# Substitutions in an antibody Fv against endoribonuclease L-PSP

The target is endoribonuclease L-PSP from Pseudomonadota: MEIKRLEPGKRMSEAVVYNHVAYLAGQIPEDTSKGPADQTRQVLAAIDSVLAKLGSDKSKLLSATVYLSNIGNFAAMNEAWDAWVSPGNPPARATVEARLASPDILVEIVVTAAV

The starting Fv, numbered sequentially along each chain: VH: EVQLVESGGGLVQPGGSLRLSCAASGFTVGLETMNWVRQAPGKGLEWVGEIKDQASGGTTHYAESVKGRFTISRDDSKNSLYLQMNSLKTEDTAVYYCARIGGYSGRRRLYDVPEFPWGQGTTVTVSS VL: DIVMTQTPLSLSVTPGQPASISCKSSQSLLDSGGNTLLNWVLQKPGQSPQRLIYEASYPDSGVPDRFSGSGSGTDFTLKISRVEAEDVGVYYCMQKLSLPTFGQGTKLEIK

Modelled complex:
């Protein structure tokens, strides 16, 4: 099976496809002046955009790992997630607390999807 | 590393045809929108056309100056891009580049910047 | 098509002096996500074009900090705080909001 790369840079690719599975780079919000629910909506929209470039969509998600800078934002993150997730097609999801790359980033989500 | 290498340029008479090739390595051309850009001698850069990624249907768009005469295609098995040029005019004399212009990024710029590859170009001369 | 207009078209600068290049678009380059889809590209003599600035103000990898981009909407500026001999070439603005279009180019020369 050939490895396909979307938007590679010197350190990372935006996505990698192997054996009908897409592995997306972690997605972070563009406008970090917003609260956790809004930052989550931005991340989910970014995931939609990358999946579309790969010929996939959120109904084909396999796994999702949600990293929160503060676990107290769990409910706000779920507000955005529950409105977005494909009905009947939830991925295997984990939600954990972690220090993210910048203190203004409240959420980062890493997903895999079928392609 | 990401590279683009153009080939197929040469001297051709007006009304003639020529096919340019662009070989890509280090990224998957079918996942990207790819472009041809040209530069006439002593002139600026002029966009020629694009071919969209496969997920967007692989559709093509062209500058008005070449529409109906030039065709962009892609061969995923060779990771290559092509420009078929028909009914060539002296005004088509230029260096032709294949390129990935612009790109999606989001806030990825915190970690790295996606590569913005242009080839070295191939020269097309249309002259009697 | 979105028309990109650069001024000046030619610039001759003494080494160590600042330079400023203006780019005006015929319509706003802001997309629905709040991104400004304006790039600055440098073509050095005998070389392929290379990106300098993306999204109006973000320097590409390896671009010296004397280069800065600014502007929003339809009016954009590229500044070089101190021109060096290696900065010689033609500078283009280009937009990617729609089908790509380039400015006419600004040729930078050393006096």
């Amino acid at each position: 099976m050939e490895i396909k790369r979307l938007e590679p840079g010197k350190r990372m690719s935006e996505a990698v496809v192997y054996n009908h599975v897409a592995y997306l780079a972690g997605q972070i919000p563009e406008d970090t002046s917003k609260g956790p629910a809004d930052q989550t909506r931005q991340v989910l929209a970014a995931i939609d955009s990358v999946l579309a470039k790969l010929g996939s969509d959120k109904s084909k998600l396999l796994s999702a790992t949600v990293y929160l800078s503060n676990i107290g934002n769990f409910a706000a993150m779920n507000e955005a997630w529950d409105a977005w997730v494909s009905p009947g097609n939830p991925p295997a999801r984990a939600t954990v607390e972690a220090r993210l790359a910048s203190p203004d980033i409240l959420v980062e989500i890493v997903v895999t999807a079928a392609v | 590393e990401v590279q683009l290498v153009e080939s197929g340029g040469g001297l051709v008479q007006p009304g003639g045809s020529l096919r340019l090739s662009c070989a890509a390595s280090g990224f998957t051309v079918g996942l990207e929108t790819m472009n041809w850009v040209r530069q006439a001698p002593g002139k600026g850069l002029e966009w020629v056309g694009e071919i969209k990624d496969q997920a967007s249907g692989g559709t093509t768009h062209y500058a008005e100056s070449v529409k109906g005469r030039f065709t962009i295609s892609r061969d995923d098995s060779k990771n290559s891009l092509y420009l078929q040029m028909n009914s060539l005019k002296t005004e088509d004399t230029a260096v032709y580049y294949c390129a990935r212009i612009g790109g999606y990024s989001g806030r990825r710029r915190l970690y790295d910047v996606p590569e913005f590859p242009w080839g070295q170009g191939t020269t097309v001369t249309v002259s009697s | 098509d979105i028309v990109m207009t650069q001024t000046p078209l030619s610039l001759s600068v003494t080494p160590g002096q600042p330079a400023s290049i203006s780019c005006k678009s015929s319509q706003s380059l802001l997309d629905s996500g709040g991104n400004t889809l304006l790039n600055w590209v440098l073509q050095k003599p005998g070389q392929s074009p290379q990106r300098l600035i993306y999204e109006a103000s973000y320097p590409d990898s390896g671009v010296p900090d004397r280069f800065s981009g600014s502007g929003s909407g339809t009016d954009f500026t590229l500044k070089i705080s101190r021109v060096e001999a290696e900065d010689v070439g033609v500078y283009y603005c280009m937009q990617k909001l729609s089908l790509p279009t380039f400015g006419q180019g600004t040729k930078l020369e050393i006096k």

All structures and outcomes here are computed predictions, and none has been confirmed by experiment.

## VL P59->R

What does VL P59->R do at a CDR-L2 position with no lasting target contact?

Predicted binding is essentially unchanged. Arginine finds no steady partner either, which probably explains why. The starting design remains the parent, the best so far and the basis for the next mutant.

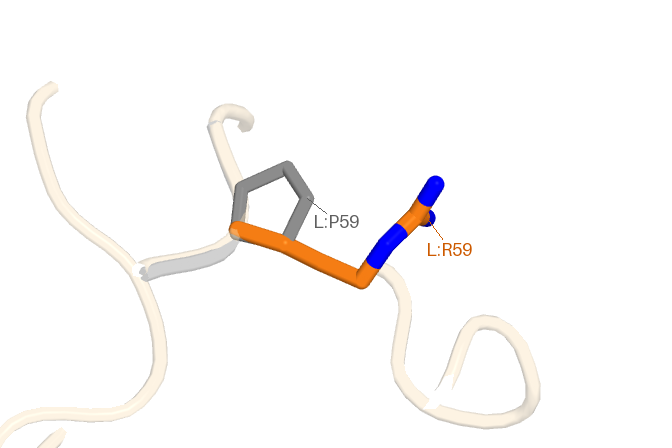
VL P59->R, with the old binder laid onto the new pose and no target residue near enough to draw; close-ups show old side chains gray, new ones orange and target residues blue. In every panel, a dashed line is a polar contact in that particular model; some don't hold up in repeat predictions, and the text doesn't count them.

## VL N35->H

VL N35 in CDR-L1 only grazes target E30, so what follows from N35->H?

The mutant ranks higher and becomes the parent. Histidine hydrogen-bonds to target E30, perhaps because it reaches farther than asparagine. This seems to outweigh a lost salt bridge between VH E115 and target K10.

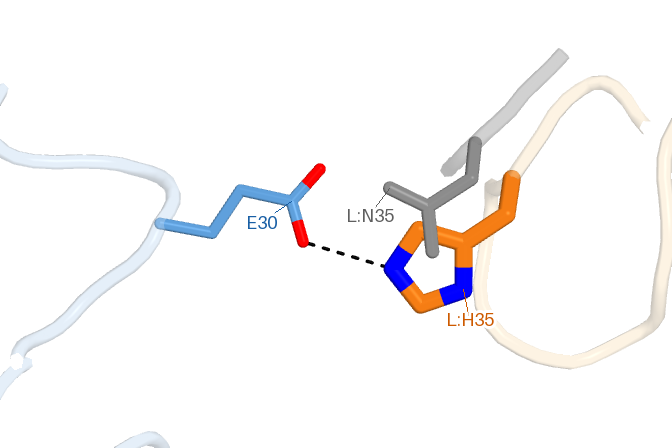
VL N35->H beside target E30.

## VH L110->N and D112->R

In CDR-H3, VH L110 rests on target A101, while VH D112 lies against target R11 and M12 and hydrogen-bonds to the R11 backbone. How do L110->N and D112->R fare together?

Predicted binding is greatly reduced, and the mutant cannot be placed reliably on the target. A positive charge beside target R11 may be unfavorable, but losing the leucine could also matter.

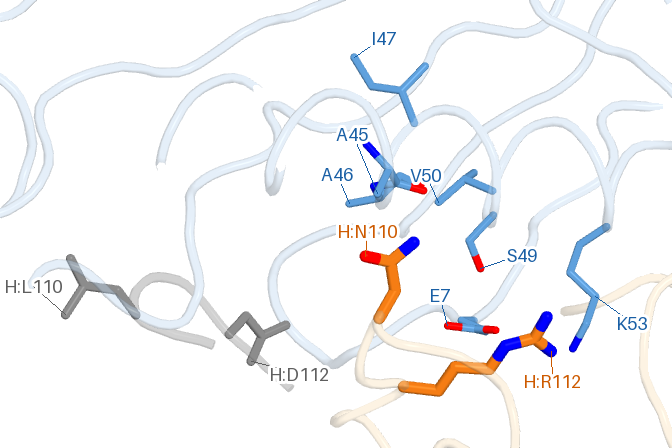
VH D112->R and L110->N, laid onto the parent's pose, with target E7, A45, A46, I47, S49, V50 and K53.

## VH G26->E and Y111->L

VH G26 in CDR-H1 brushes target R5 and P8. VH Y111 in CDR-H3 contacts target M12, I28 and A101 and hydrogen-bonds to target E108. What comes of G26->E with Y111->L?

The modelled interaction gets weaker. The glutamate only skims target P8, the leucine only skims target I28 and A101, and VH T28 loses its backbone-to-backbone hydrogen bond with target R5. Looser contact in either loop could be responsible.

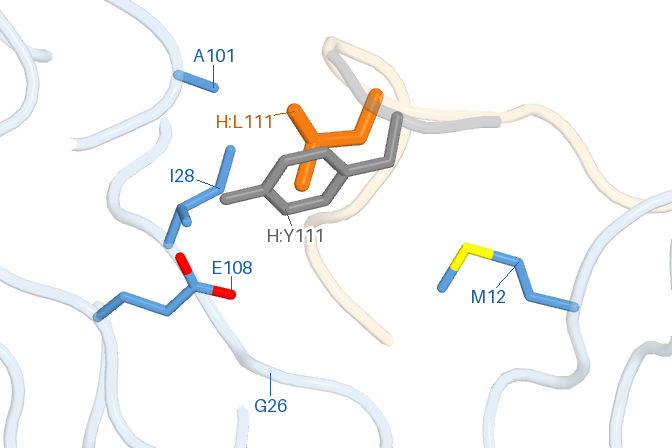
VH Y111->L with target M12, G26, I28, A101 and E108.

## VH L31->F and G106->R

VH L31 in CDR-H1 sits against target L6 and L54, and VH G106 in CDR-H3 lightly touches target E7, E14, Q27 and V50. Where do L31->F and G106->R leave the design?

It comes out ahead in the prediction, and both substitutions carry forward. Phenylalanine keeps the leucine's partners and adds target K4, R5 and V17. The arginine merely grazes target E30, VH R109 loses its salt bridge to that residue, and VH R108 stops pressing against target E14. Broader coverage of a hydrophobic patch is a plausible reason for the gain, though neither substitution is tested alone.

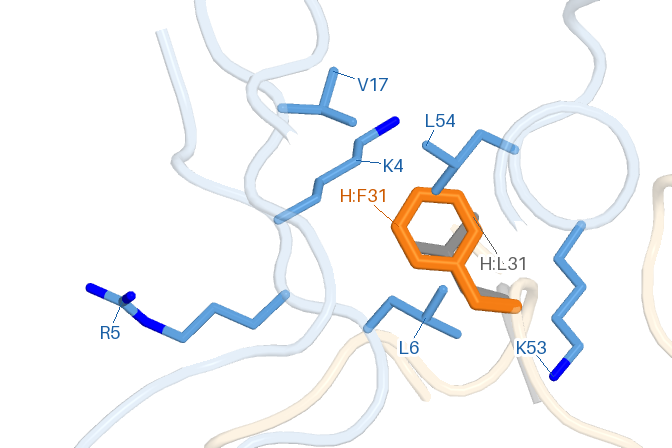
VH L31->F among target K4, R5, L6, V17, K53 and L54.

## VH T28->V

VH T28 in CDR-H1 leans on target K4 and hydrogen-bonds to the target R5 backbone through both its side chain and its own backbone. Does T28->V matter?

Yes, the mutant is expected to be a weaker binder. Valine keeps the K4 contact, but the bonds to R5 disappear. It is similar in shape but lacks threonine's hydroxyl, which probably helps align this loop with the target strand.

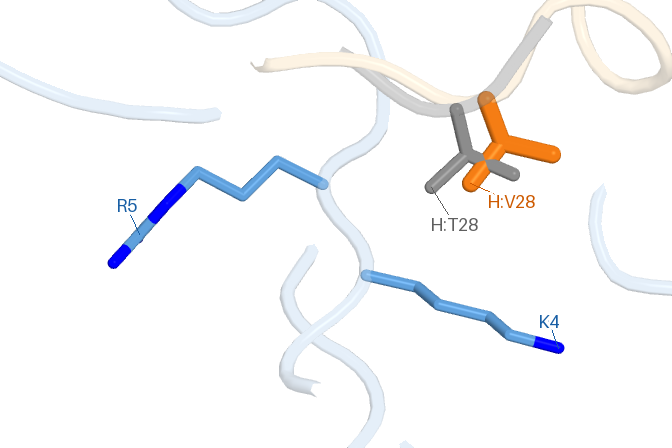
VH T28->V beside target K4 and R5.

## VH F31->Y, R106->K, R108->L and P114->A

VH F31 covers target K4, R5, L6, V17 and L54. In CDR-H3, VH R106 grazes target E30 and VH P114 rests on target E7, while VH R108 hydrogen-bonds to the target backbone at E7 and M12, lies against M12 and salt-bridges to E14. What happens with F31->Y, R106->K, R108->L and P114->A?

The mutant ranks far lower. Tyrosine and alanine keep the old contacts, and lysine pairs with target E14, but leucine only brushes target I28, P29, E30 and T32. VH D112 also loses a hydrogen bond to the target M12 backbone. Losing the polar network of VH R108 is a likely cause, though it is not isolated.

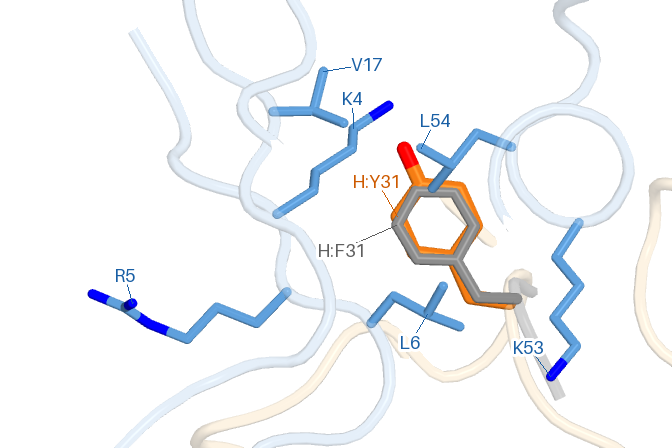
VH F31->Y with target K4, R5, L6, V17, K53 and L54.

## VH F31->Y, R108->Y, Y111->E and F116->M

VH F31 and R108 start with those same contacts. VH Y111 touches target M12, I28 and A101 and bonds through its backbone to target R11, while VH F116 in CDR-H3 has no steady partner. How does combining F31->Y, R108->Y, Y111->E and F116->M turn out?

Predicted binding is reduced. VH Y31 covers the same patch and VH M116 stays unengaged, but VH Y108 offers only a hydrogen bond to target E7. VH E111 keeps target R11 and M12 but sits near the like-charged target E108. Lost bonds and repulsion may outweigh gains elsewhere, including a salt bridge from VH R106 to target D104.

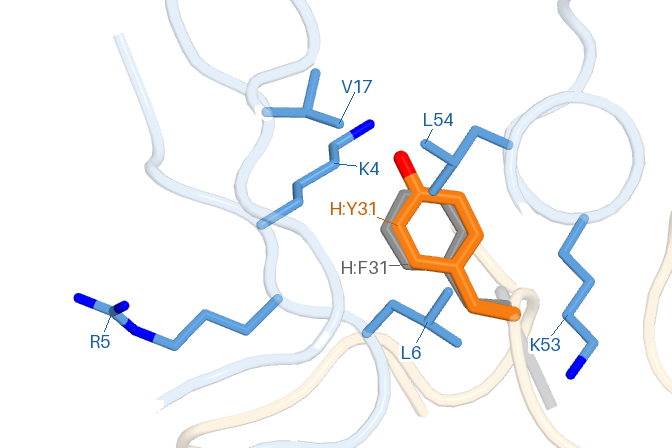
VH F31->Y in this mutant, with target K4, R5, L6, V17, K53 and L54.

## VH F31->W, G57->D, S105->T and F116->E

VH F31 covers the patch around target L6, and VH S105 in CDR-H3 skims target E7 and E30. VH G57 in CDR-H2 and VH F116 make no lasting contact. What do F31->W, G57->D, S105->T and F116->E bring?

The modelled interaction gets stronger, and this mutant becomes the parent. Tryptophan extends the patch to target K53, which VH Q54 now touches and hydrogen-bonds at the backbone. VH E32 settles against target E7, although VH T28 loses its contact with target K4 and its side-chain bond to R5. VH T105 only grazes target E30, and VH D57 and E116 stay unengaged. The larger ring may explain the gain, but indirect effects of the other substitutions cannot be excluded.

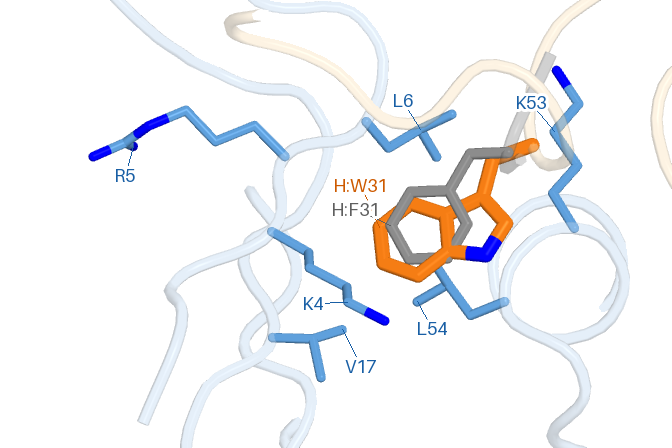
VH F31->W among target K4, R5, L6, V17, K53 and L54.

## VH R106->G, R107->E, D112->T and P114->A

VH R106 now engages target E30 and salt-bridges to D104, and VH R107 salt-bridges to target E14 and contacts G26 and I28. VH D112 lies along target G9 to M12, bonding to the backbone, and VH P114 rests on target E7. What is the effect of R106->G, R107->E, D112->T and P114->A?

The mutant comes out far behind in the prediction. Glycine has no partner, glutamate just brushes target I28, threonine retains only target R11, and alanine stays on target E7. VH R108 loses its bonds to the target backbone, and VL H35 its bond to target E30. Removing positive charge opposite acidic residues probably contributes, as may the lost backbone bonds.

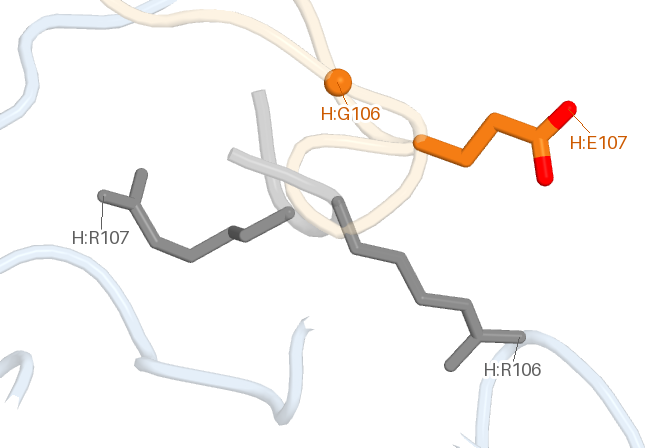
VH R107->E and R106->G, with the old binder laid onto the new pose and no target residue near enough to draw.

## VH G102->Q

VH G102 in CDR-H3 has no steady target contact. Does G102->Q change anything?

The mutant ranks about level, so the parent stays. Glutamine reaches target E7, apparently too lightly to matter.

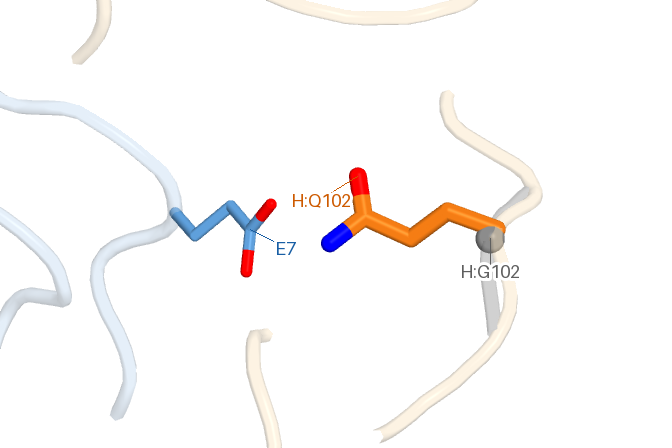
VH G102->Q near target E7.

## VH T105->N and Y111->A

VH T105 grazes target E30, while VH Y111 rests on target A101 and bonds through its backbone to target R11. What about T105->N with Y111->A?

Predicted binding is about the same, and neither is kept. Alanine preserves the backbone bond, asparagine hydrogen-bonds to target E14, and VH R106 and R107 settle against target I28 and G26, respectively. Either the tyrosine ring matters little in this parent, or these gains offset its loss.

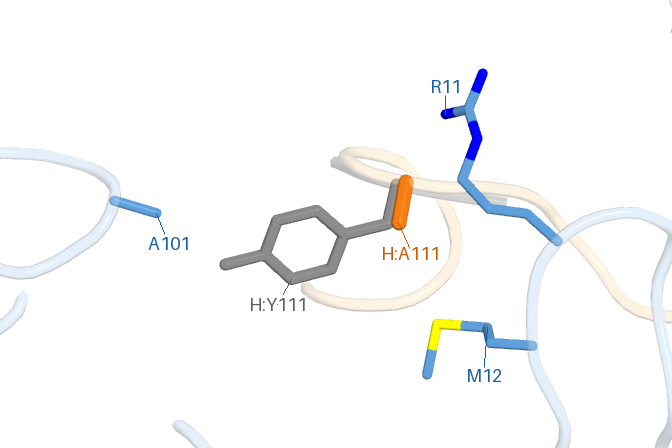
VH Y111->A with target R11, M12 and A101.

## VH E32->N and R100->S

VH E32 in CDR-H1 lies against target L6 and E7 and bonds to the E7 backbone, while VH R100 in CDR-H3 brushes target E7. How does the design respond to E32->N and R100->S?

It ranks lower. Asparagine only skims target L6 and E7, and serine makes no lasting contact. VH V2 and F27 leave target P8, and VH T28 loses its backbone bond with target R5. New contacts, including a salt bridge from VH D53 to target K53, seem not to make up for the loosened CDR-H1.

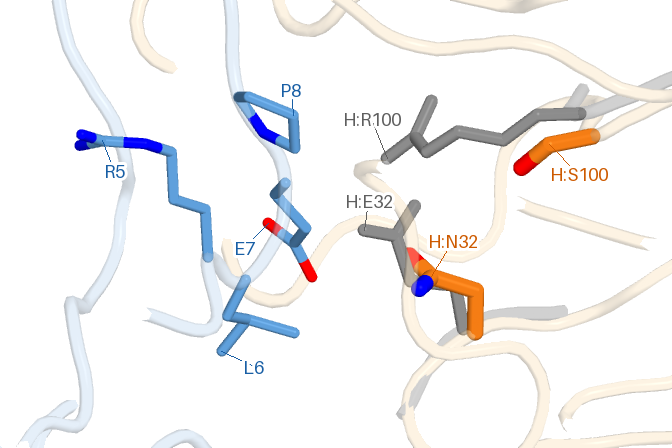
VH E32->N and R100->S with target R5, L6, E7 and P8.

## VH F27->W, W31->R, D53->Q and R108->I

VH F27 in CDR-H1 rests on target P8, VH W31 covers the patch around target L6, and VH D53 in CDR-H2 touches target K53. VH R108 bonds to target E7, M12 and E14. What results from F27->W, W31->R, D53->Q and R108->I?

The mutant is expected to be a much weaker binder, with no dependable pose from which to read contacts. Changing both the aromatic anchor and the arginine network may be the cause, but the effects cannot be separated.

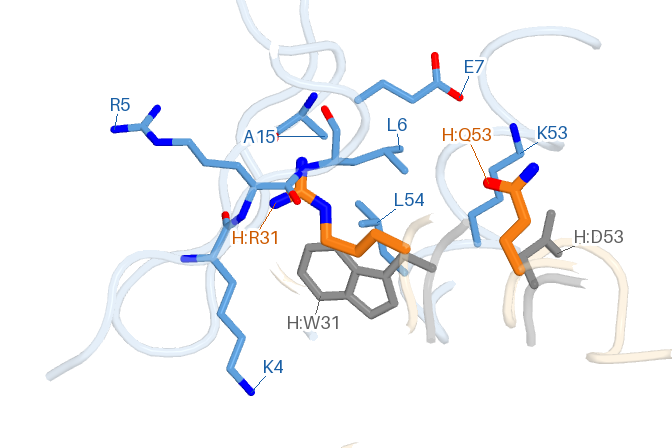
VH W31->R and D53->Q, laid onto the parent's pose, with target K4, R5, L6, E7, A15, K53 and L54.

## Which design ranks highest?

It carries VL N35->H and VH L31->W, G57->D, S105->T, G106->R and F116->E. It ranks far higher than the start, with a confidently predicted interface.

Its sequence: VH: EVQLVESGGGLVQPGGSLRLSCAASGFTVGWETMNWVRQAPGKGLEWVGEIKDQASDGTTHYAESVKGRFTISRDDSKNSLYLQMNSLKTEDTAVYYCARIGGYTRRRRLYDVPEEPWGQGTTVTVSS VL: DIVMTQTPLSLSVTPGQPASISCKSSQSLLDSGGHTLLNWVLQKPGQSPQRLIYEASYPDSGVPDRFSGSGSGTDFTLKISRVEAEDVGVYYCMQKLSLPTFGQGTKLEIK

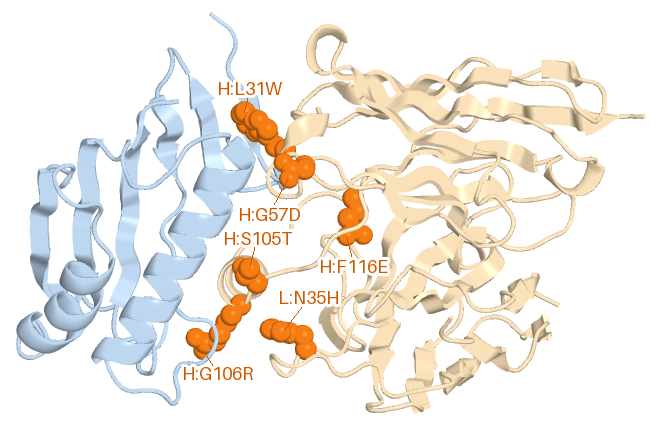
The final complex, with the target pale blue, the binder pale orange and side chains that differ from the start as orange spheres.

## What does this target want from a binder?

The predictions favor a large aromatic side chain at VH 31, spread over target L6, V17 and L54. Nearby, they favor VH T28 paired with the target R5 backbone, VH E32 against target E7, and VH F27 on target P8. At VL 35, they prefer a histidine that hydrogen-bonds to target E30.

In CDR-H3, the favored pattern is arginines at VH 106 to 108 facing the acidic target residues E7, E14, E30 and D104, with VH D112 holding the target backbone from K10 to M12. VL 59 and VH 102 tolerate the substitutions tried, without gain.

The predictions disfavor loosening CDR-H1 from the target strand, removing those arginines or replacing VH D112. Much of this evidence comes from combined substitutions, so it supports the overall pattern more firmly than any single position.